The surface that this nanobody covered on the Rap1a immunity protein domain-containing protein from Comamonadaceae comprised a helix end leading into a glycine-containing loop, the end of another helix, and the C-terminal tail. All structures and effects on binding described here came from a structure prediction model, and none was measured in a laboratory.

Target sequence: MKLMFTIASAALLSAASLSFAAEPARFSKDEKALQKAVSDTEMCFHLAGEFNGDGSARDKEINRMQRKHCNKAGQQLLQKAYRANPQDARLYPAVLMLNSLTTEFLPKAEVARLCAASKTELVCP

Starting nanobody, numbered sequentially like the target: QLQLVESGGGLVQAGGSMRLSCAASRNVINYAVGWHRQAPGKQRELVAKIMRGLTFFADSVKGRFTISRDNTKNTVYLQMNSLKVEDTAVYYCAAWDIDDYDYYWGQGTQVTVSS

Predicted structure:
Amino acid sequence: MKLMFTIASAALLSAASLSFAAEPARFSKDEKALQKAVSDTEMCFHLAGEFNGDGSARDKEINRMQRKHCNKAGQQLLQKAYRANPQDARLYPAVLMLNSLTTEFLPKAEVARLCAASKTELVCP
Amino acid sequence: QLQLVESGGGLVQAGGSMRLSCAASRNVINYAVGWHRQAPGKQRELVAKIMRGLTFFADSVKGRFTISRDNTKNTVYLQMNSLKVEDTAVYYCAAWDIDDYDYYWGQGTQVTVSS
């Protein structure tokens, strides 16, 4: 009796990490302002530290993008949305980034909770 | 006036490890700190930053580099593991206050990774 080992190439499929990194947060059509606030806050975080200090066209573009994306109205909207629903995990990466960009507004235990739930590119304490 | 001094650079074999230090002239707890590098003929690029304990890494170094802060010594460290020839660059530390965007730069330290 020949046992054919189906190559359970099964092993394969430890692509679990892909599901966290690849997909953007889902927002409904009625959440456009919130979606923009999240996107702007994340961009503001990534722009921090990109300045080279050389007066180049790139530095001027970085400054322009900072003025566009690092806006108080969007940051306040994001904070308000989080306080209204602290279980909305779609907001967690942007809220963590906002807490690093402004006066700290999250207790350390809350930072740890959001970090554990967010995963991916952020390195949590 | 904040001053930053890098140290710890040098020559290392590919696959090796190196730790850079950025010593600040005063307390930097209220500053963000970043490590930048500039390879020959390339633009300076941010490779790692620490902002109120939250850290971020460029994709090219993620999983190989770590960053830490010792506030008792006013020093920030970049631990570089699994070094590649393409990591060869002058490494600069920078510190900035996010509210004012006043950037302070160190003089740089050379890291050379040989094959």
């Amino acid at each position: 009796m020949k046992l054919m080992f189906t190559i359970a190439s099964a092993a394969l499929l430890s692509a679990a990490s892909l599901s966290f990194a690849a997909e953007p947060a889902r927002f409904s059509k009625d959440e456009k302002a919130l979606q923009k606030a999240v996107s702007d806050t994340e961009m503001c975080f990534h722009l921090a530290g990109e300045f080279n200090g050389d007066g180049s066209a790139r530095d001027k573009e970085i400054n322009r993008m900072q003025r566009k994306h690092c806006n108080k109205a969007g940051q306040q909207l994001l904070q308000k949305a989080y306080r209204a629903n602290p279980q909305d995990a779609r907001l967690y990466p942007a809220v963590l980034m906002l807490n690093s960009l402004t006066t700290e507004f999250l207790p350390k235990a809350e930072v740890a909770r959001l970090c554990a739930a967010s995963k991916t590119e952020l390195v949590c304490p | 006036q904040l001053q930053l001094v890098e140290s710890g650079g040098g020559l290392v074999q590919a696959g090796g490890s190196m730790r850079l230090s950025c010593a600040a002239s005063r307390n930097v707890i209220n500053y963000a700190v970043g490590w930048h590098r500039q390879a020959p003929g390339k633009q300076r690029e941010l490779v790692a930053k620490i902002m109120r304990g939250l850290t971020f890494f460029a994709d090219s170094v993620k999983g190989r580099f770590t960053i830490s802060r010792d506030n008792t010594k006013n020093t920030v460290y970049l631990q570089m593991n699994s070094l590649k020839v393409e990591d060869t660059a002058v490494y600069y530390c920078a510190a900035w206050d996010i509210d004012d965007y006043d950037y302070y730069w160190g003089q740089g330290t050379q890291v050379t990774v040989s094959s």

The starting design served as the current lead for round 1, which combined Met51Asp in CDR2 with Ile98Asn in CDR3. The methionine had rested against target Phe45, Ala48 and Ser100, and the isoleucine against target Leu101. The calculation strongly disfavored the pair. No reliable binding mode emerged, plausibly because polar groups suited this largely nonpolar patch poorly.

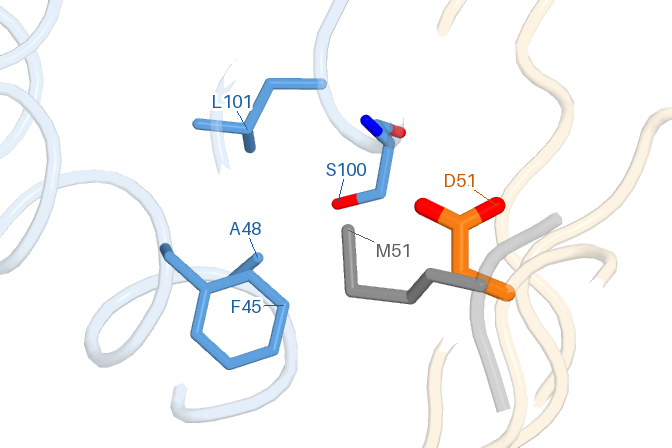
Met51Asp overlaid on the earlier pose, with the old side chain gray, the new one orange, and target Phe45, Ala48, Ser100 and Leu101 blue. These views use one predicted model apiece and draw its polar contacts as dashes; only those that persist from model to model count as bonds in the text.

Round 2 tried Leu54Phe alone, at a CDR2 position touching target Phe45, Ser100 and Leu122. The variant ranked far lower and could not be placed with confidence. The larger ring may have been hard to accommodate alongside the binder residues then surrounding it.

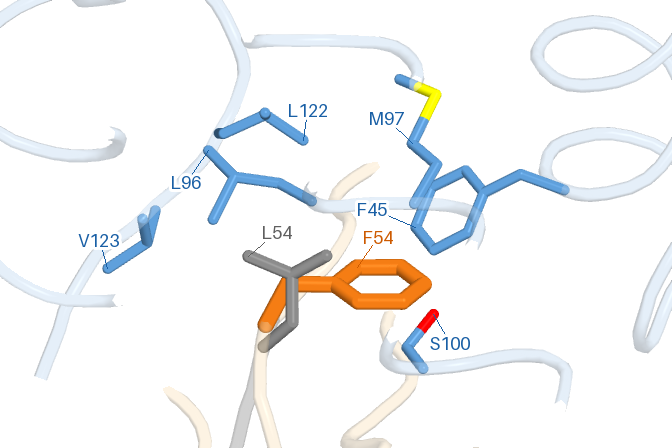
Leu54Phe overlaid on the earlier pose, near target Phe45, Leu96, Ser100 and Leu122.

Arg52Asp and Phe57Ile, both in CDR2, made up round 3. The arginine had lain against target Ser100 and Glu104 and hydrogen-bonded to the Thr102 backbone, while the phenylalanine covered target Val123. This design was heavily disfavored. Its placement was uncertain, though repulsion between the aspartate and target Glu104 may have contributed.

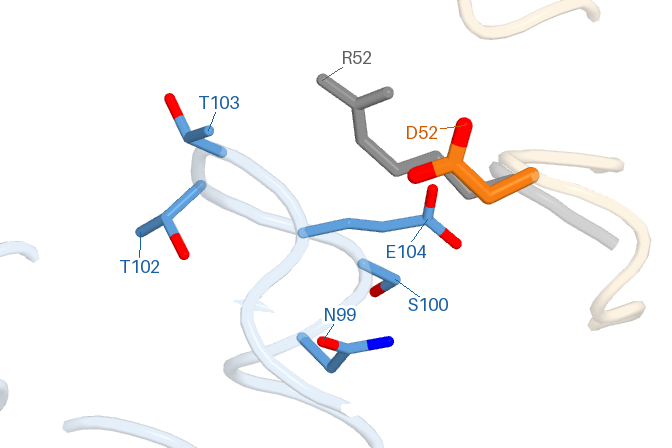
Arg52Asp overlaid on the earlier pose, beside target Ser100, Thr102 and Glu104.

Round 4 paired Phe56Met in CDR2 with Tyr103Leu in CDR3. The phenylalanine had met target Phe45, His46 and Glu121; the tyrosine had touched target Gly49 and Phe51 and hydrogen-bonded to the glycine's backbone. The result ranked lower. Methionine only grazed Phe45, leucine kept just Phe51, and binder Leu46 lost touch with Gly49. Aliphatic side chains probably covered these surfaces less fully than rings.

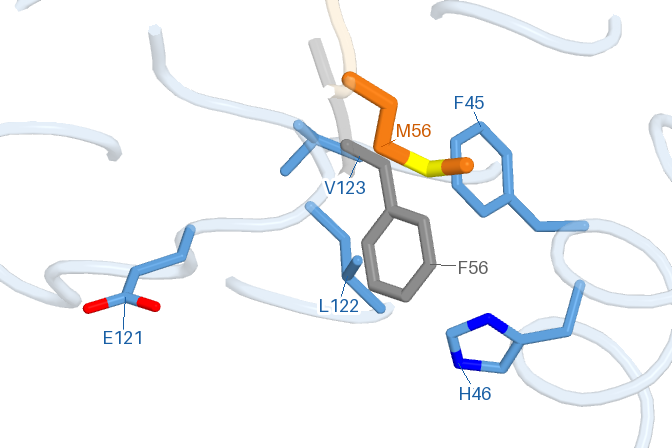
Phe56Met with target Phe45, His46 and Glu121.

In round 5, Lys49Thr in CDR2 accompanied Tyr101Phe in CDR3. The lysine had leaned on target Phe45 and hydrogen-bonded to the backbones of Phe45 and Ala48, whereas the tyrosine only brushed target Gln66 and Cys70. The design ranked far lower, with no dependable pose. Losing the lysine's hydrogen bonds seemed the likelier cause, although the replacements were not separated.

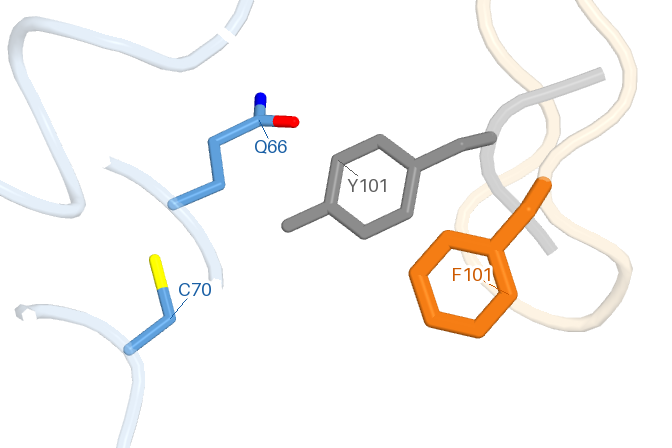
Tyr101Phe overlaid on the earlier pose, near target Gln66 and Cys70.

Round 6 changed a stretch of CDR2 with Thr55Ala, Phe56His and Phe57Thr. The threonine had shared a backbone hydrogen bond with target Val123, binder Phe56 had met target Phe45, His46 and Glu121, and binder Phe57 had covered Val123. The calculation favored this set, which became the current lead.

Alanine kept the backbone bond and also settled against Val123, histidine added target Leu122 to the old ring's partners, and the new threonine made no lasting contact. Binder Leu54 also reached target Leu96. Smaller side chains may have let CDR2 sit closer to the tail, but no single replacement could be credited.

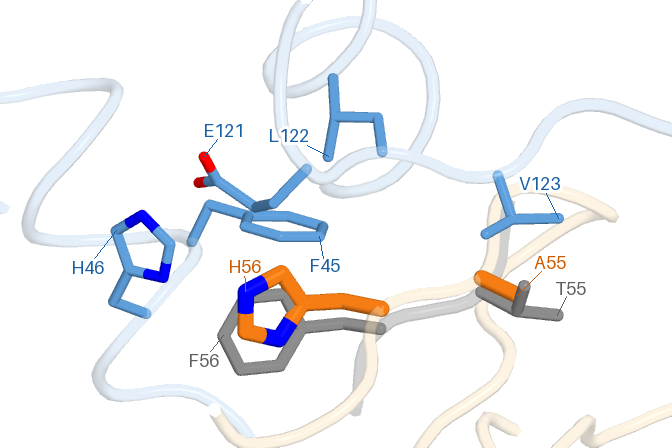
Phe56His and Thr55Ala with target Phe45, His46, Glu121, Leu122 and Val123.

Round 7 introduced Lys49Val and Tyr103Val, where the lysine had bonded to the target backbone at Phe45 and Ala48 and the tyrosine at Gly49. The variant was strongly disfavored and found no convincing placement. Short valine side chains could supply neither the reach nor the hydrogen bonds, which probably mattered.

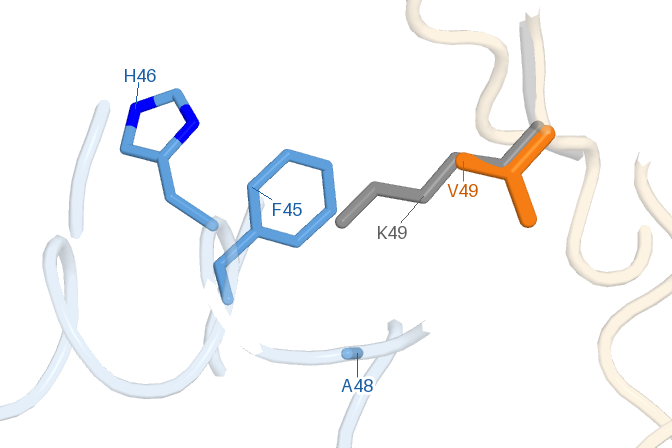
Lys49Val overlaid on the earlier pose, beside target Phe45, His46 and Ala48.

Met51Glu stood alone in round 8, replacing the side chain nestled among target Phe45, Ala48 and Ser100. It ranked far below the current lead. No trustworthy pose resulted, but since glutamate is about as long as methionine, burying a charge was the likely cost, consistent with round 1.

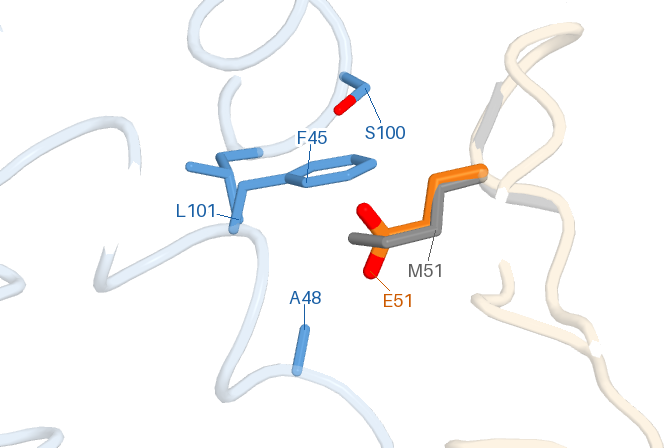
Met51Glu overlaid on the earlier pose, among target Phe45, Ala48, Ser100 and Leu101.

Round 9 joined Arg52Gly to Trp96Gln in CDR3. The arginine had engaged target Ser100, Thr102 and Glu104, and the tryptophan had lain over target Ala48 and Gly49. The calculation disfavored the combination by a wide margin.

The binder shifted. Glycine barely reached Ser100 and Glu104, while glutamine touched target Phe51 and hydrogen-bonded to target Gln66 and the Gly49 backbone. Binder Tyr101 gained target Arg67 and Cys70, and binder Trp105 gained target Gly53. However, binder His56 left target Phe45 and His46, and binder Leu46 left Gly49. The new contacts apparently could not make up for those lost.

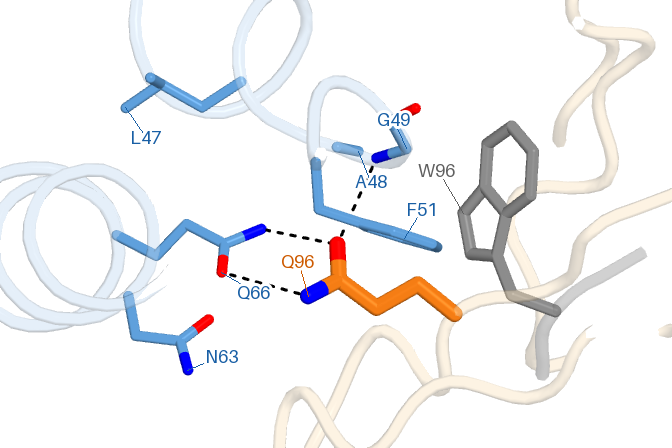
Trp96Gln with target Ala48, Gly49, Phe51 and Gln66.

Round 10 made Gly53Ala, at a CDR2 glycine that skimmed target Val123, Cys124 and Pro125. The ranking was essentially unchanged, and the replacement was not kept. The added methyl met Pro125 while binder Met51 lost target Ser100, perhaps an even trade.

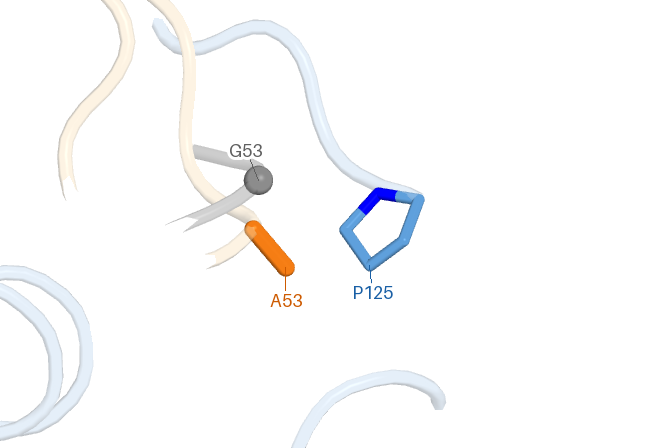
Gly53Ala beside target Pro125.

Arg52Gly, Leu54Met and Ala55Ile came together in round 11. The arginine had contacted target Ser100, Thr102 and Glu104; the leucine, target Phe45, Leu96, Ser100, Leu122 and Cys124; and the alanine, target Val123. The design ranked far lower. Its pose was too uncertain to assign a cause, though it shared the loss of arginine with rounds 3 and 9.

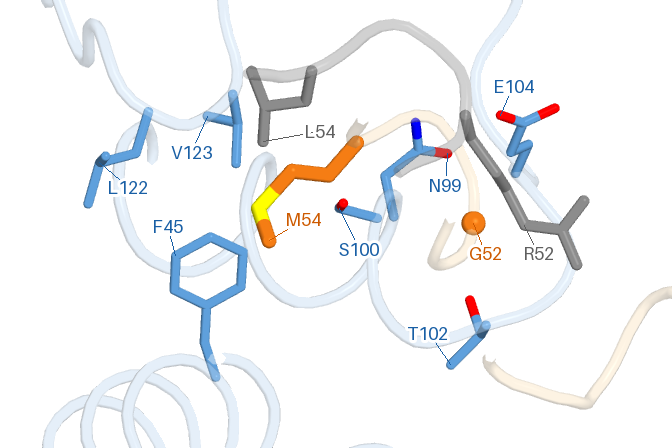
Leu54Met and Arg52Gly with target Phe45, Ser100, Thr102, Glu104 and Leu122.

Round 12 tested Lys49Ile by itself, at the lysine bonded to the backbones of target Phe45 and Ala48. It was heavily disfavored, and no clear binding mode remained. Hydrocarbon alone seemed insufficient here, pointing to a need for the lysine's long reach and terminal amine.

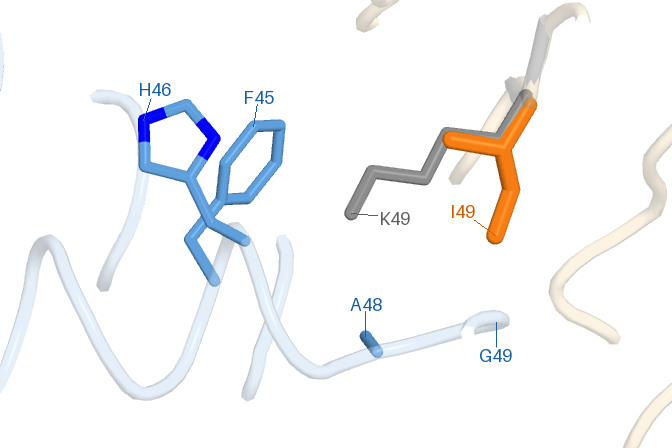
Lys49Ile overlaid on the earlier pose, near target Phe45, Ala48 and Gly49.

With Leu54Gln, round 13 altered the residue enclosed by target Phe45, Leu96, Ser100, Leu122 and Cys124. This variant ranked far lower and lacked a credible placement. An amide would probably shed water in that mostly hydrophobic pocket without finding adequate hydrogen-bond partners.

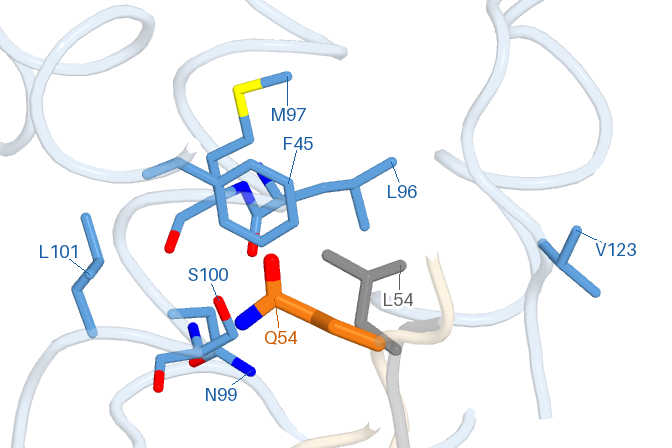
Leu54Gln overlaid on the earlier pose, among target Phe45, Leu96 and Ser100.

Round 14 combined Arg52Lys, Ala55Thr and Tyr103Phe. The old residues had hydrogen-bonded to the target backbone at Thr102, Val123 and Gly49, respectively. The calculation strongly disfavored the set and gave no reliable pose. Lysine may have been a poor substitute for arginine's broad guanidinium group despite the shared charge, but that replacement was not isolated.

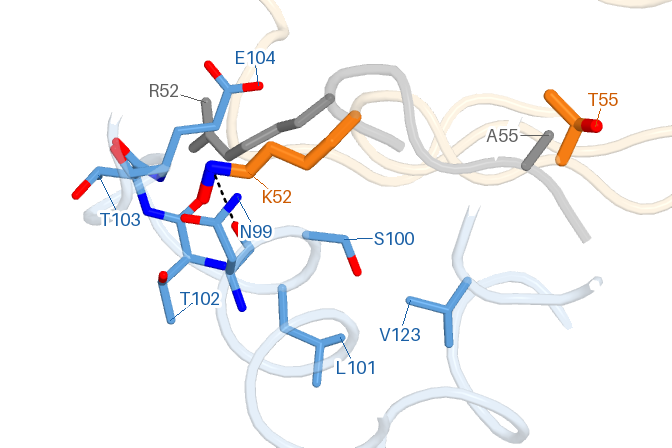
Arg52Lys and Ala55Thr with target Ser100, Thr102, Glu104 and Val123.

Round 15 took Tyr103Phe alone, at the ring that touched target Gly49 and Phe51 and bonded to the Gly49 backbone. It ranked about level with the current lead, which stayed in place. Phenylalanine kept both packing contacts without the hydrogen bond, suggesting that the hydroxyl was dispensable and that the drop in round 14 involved the other replacements.

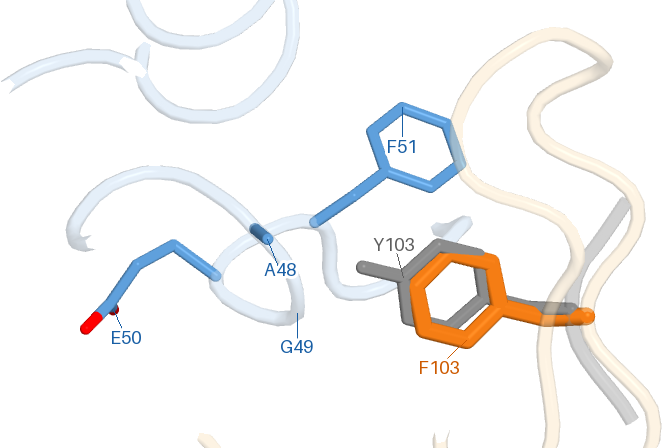
Tyr103Phe with target Ala48, Gly49, Glu50 and Phe51.

In round 16, Arg52Leu and His56Met replaced the arginine beside target Ser100, Thr102 and Glu104 and the histidine against target Phe45, His46, Glu121 and Leu122. The pair ranked far lower, and its position on the target was unresolved. Losing the arginine's polar end, the histidine's ring or both could have been responsible.

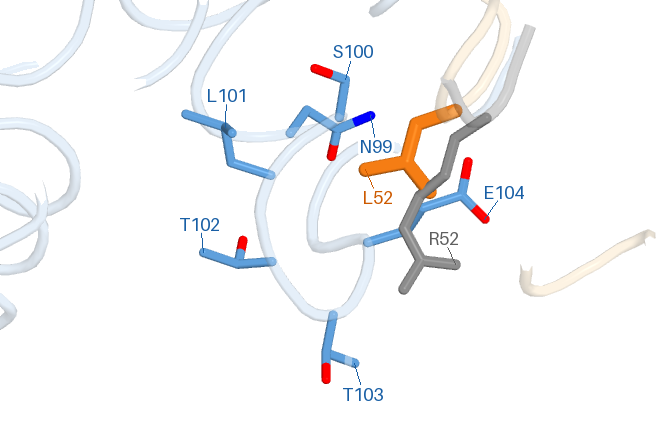
Arg52Leu overlaid on the earlier pose, beside target Ser100, Thr102 and Glu104.

Round 17 brought Asn30Asp in CDR1 together with Thr57Phe; neither old residue had held a steady target contact. The calculation favored the variant, and it became the current lead. The aspartate likewise had no stable partner, while the restored phenylalanine again covered target Val123. That nonpolar contact offered the simpler explanation, although a contribution from the added charge could not be excluded.

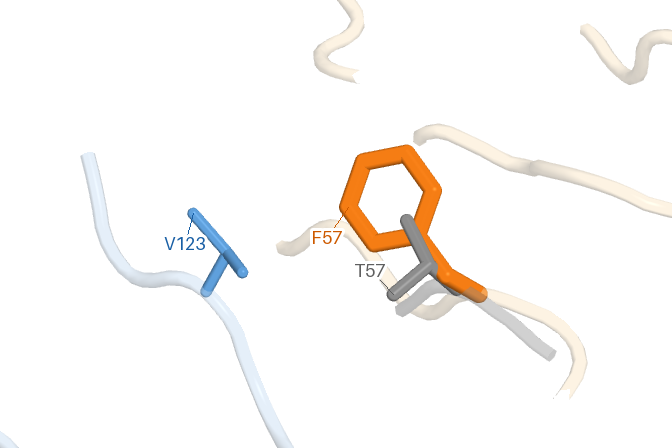
Thr57Phe beside target Val123.

Round 18 applied Leu54Phe to this background, where the leucine touched target Phe45, Leu96, Ser100, Leu122 and Cys124. It ranked higher and was carried forward. The ring gave up Phe45, kept the other partners and reached target Val111 and Pro125, while binder Lys62 lost a salt bridge to target Glu121.

Fuller occupation of the pocket probably helped. The same replacement had been strongly disfavored in round 2, before Thr55Ala, Phe56His and Asn30Asp were present. Smaller neighbors at binder positions 55 and 56 may have allowed the ring to settle, but the contacts did not establish this.

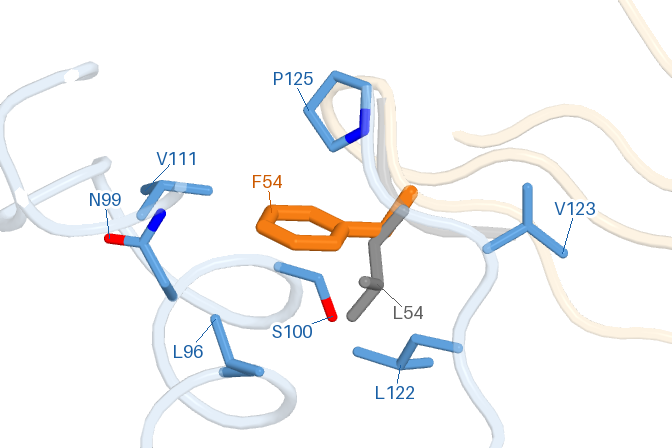
Leu54Phe with target Leu96, Ser100, Val111, Leu122 and Pro125.

The round 18 design was the best overall, differing from the start by Asn30Asp, Leu54Phe, Thr55Ala and Phe56His. It ranked far higher than the starting nanobody, and its interface was predicted with confidence.

Final sequence: QLQLVESGGGLVQAGGSMRLSCAASRNVIDYAVGWHRQAPGKQRELVAKIMRGFAHFADSVKGRFTISRDNTKNTVYLQMNSLKVEDTAVYYCAAWDIDDYDYYWGQGTQVTVSS

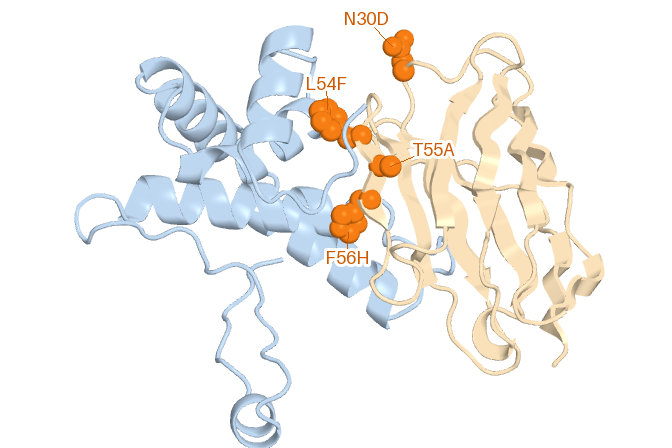
The whole final complex, with the target pale blue, the binder pale orange and the side chains that differ from the start as orange spheres.

Taken together, the predictions favored an interface carried mainly by CDR2. Around target Phe45 and Ala48, they preferred binder Lys49 for backbone hydrogen bonds and Met51 for nonpolar packing. Binder position 54 called for a hydrophobic side chain in the pocket by target Leu96 and Leu122, with phenylalanine ahead of leucine only in the later background. Along the target's tail, the favored binder combination was a small Ala55 pairing backbones with Val123, His56 hydrogen-bonding to Glu121, and Phe57 covering Val123. Binder Arg52 appeared worth keeping beside target Thr102 and Glu104, though it was never replaced alone. Over the target's Gly49 loop, aromatic residues at binder positions 96 and 103 accompanied the higher rankings, with tyrosine or phenylalanine serving at 103.

The predictions argued against an acid at binder position 51, glutamine at 54, short branched side chains at 49, and combinations that removed Arg52 or the ring at 56. They also cautioned against judging a bulkier residue at position 54 apart from the sequence around it.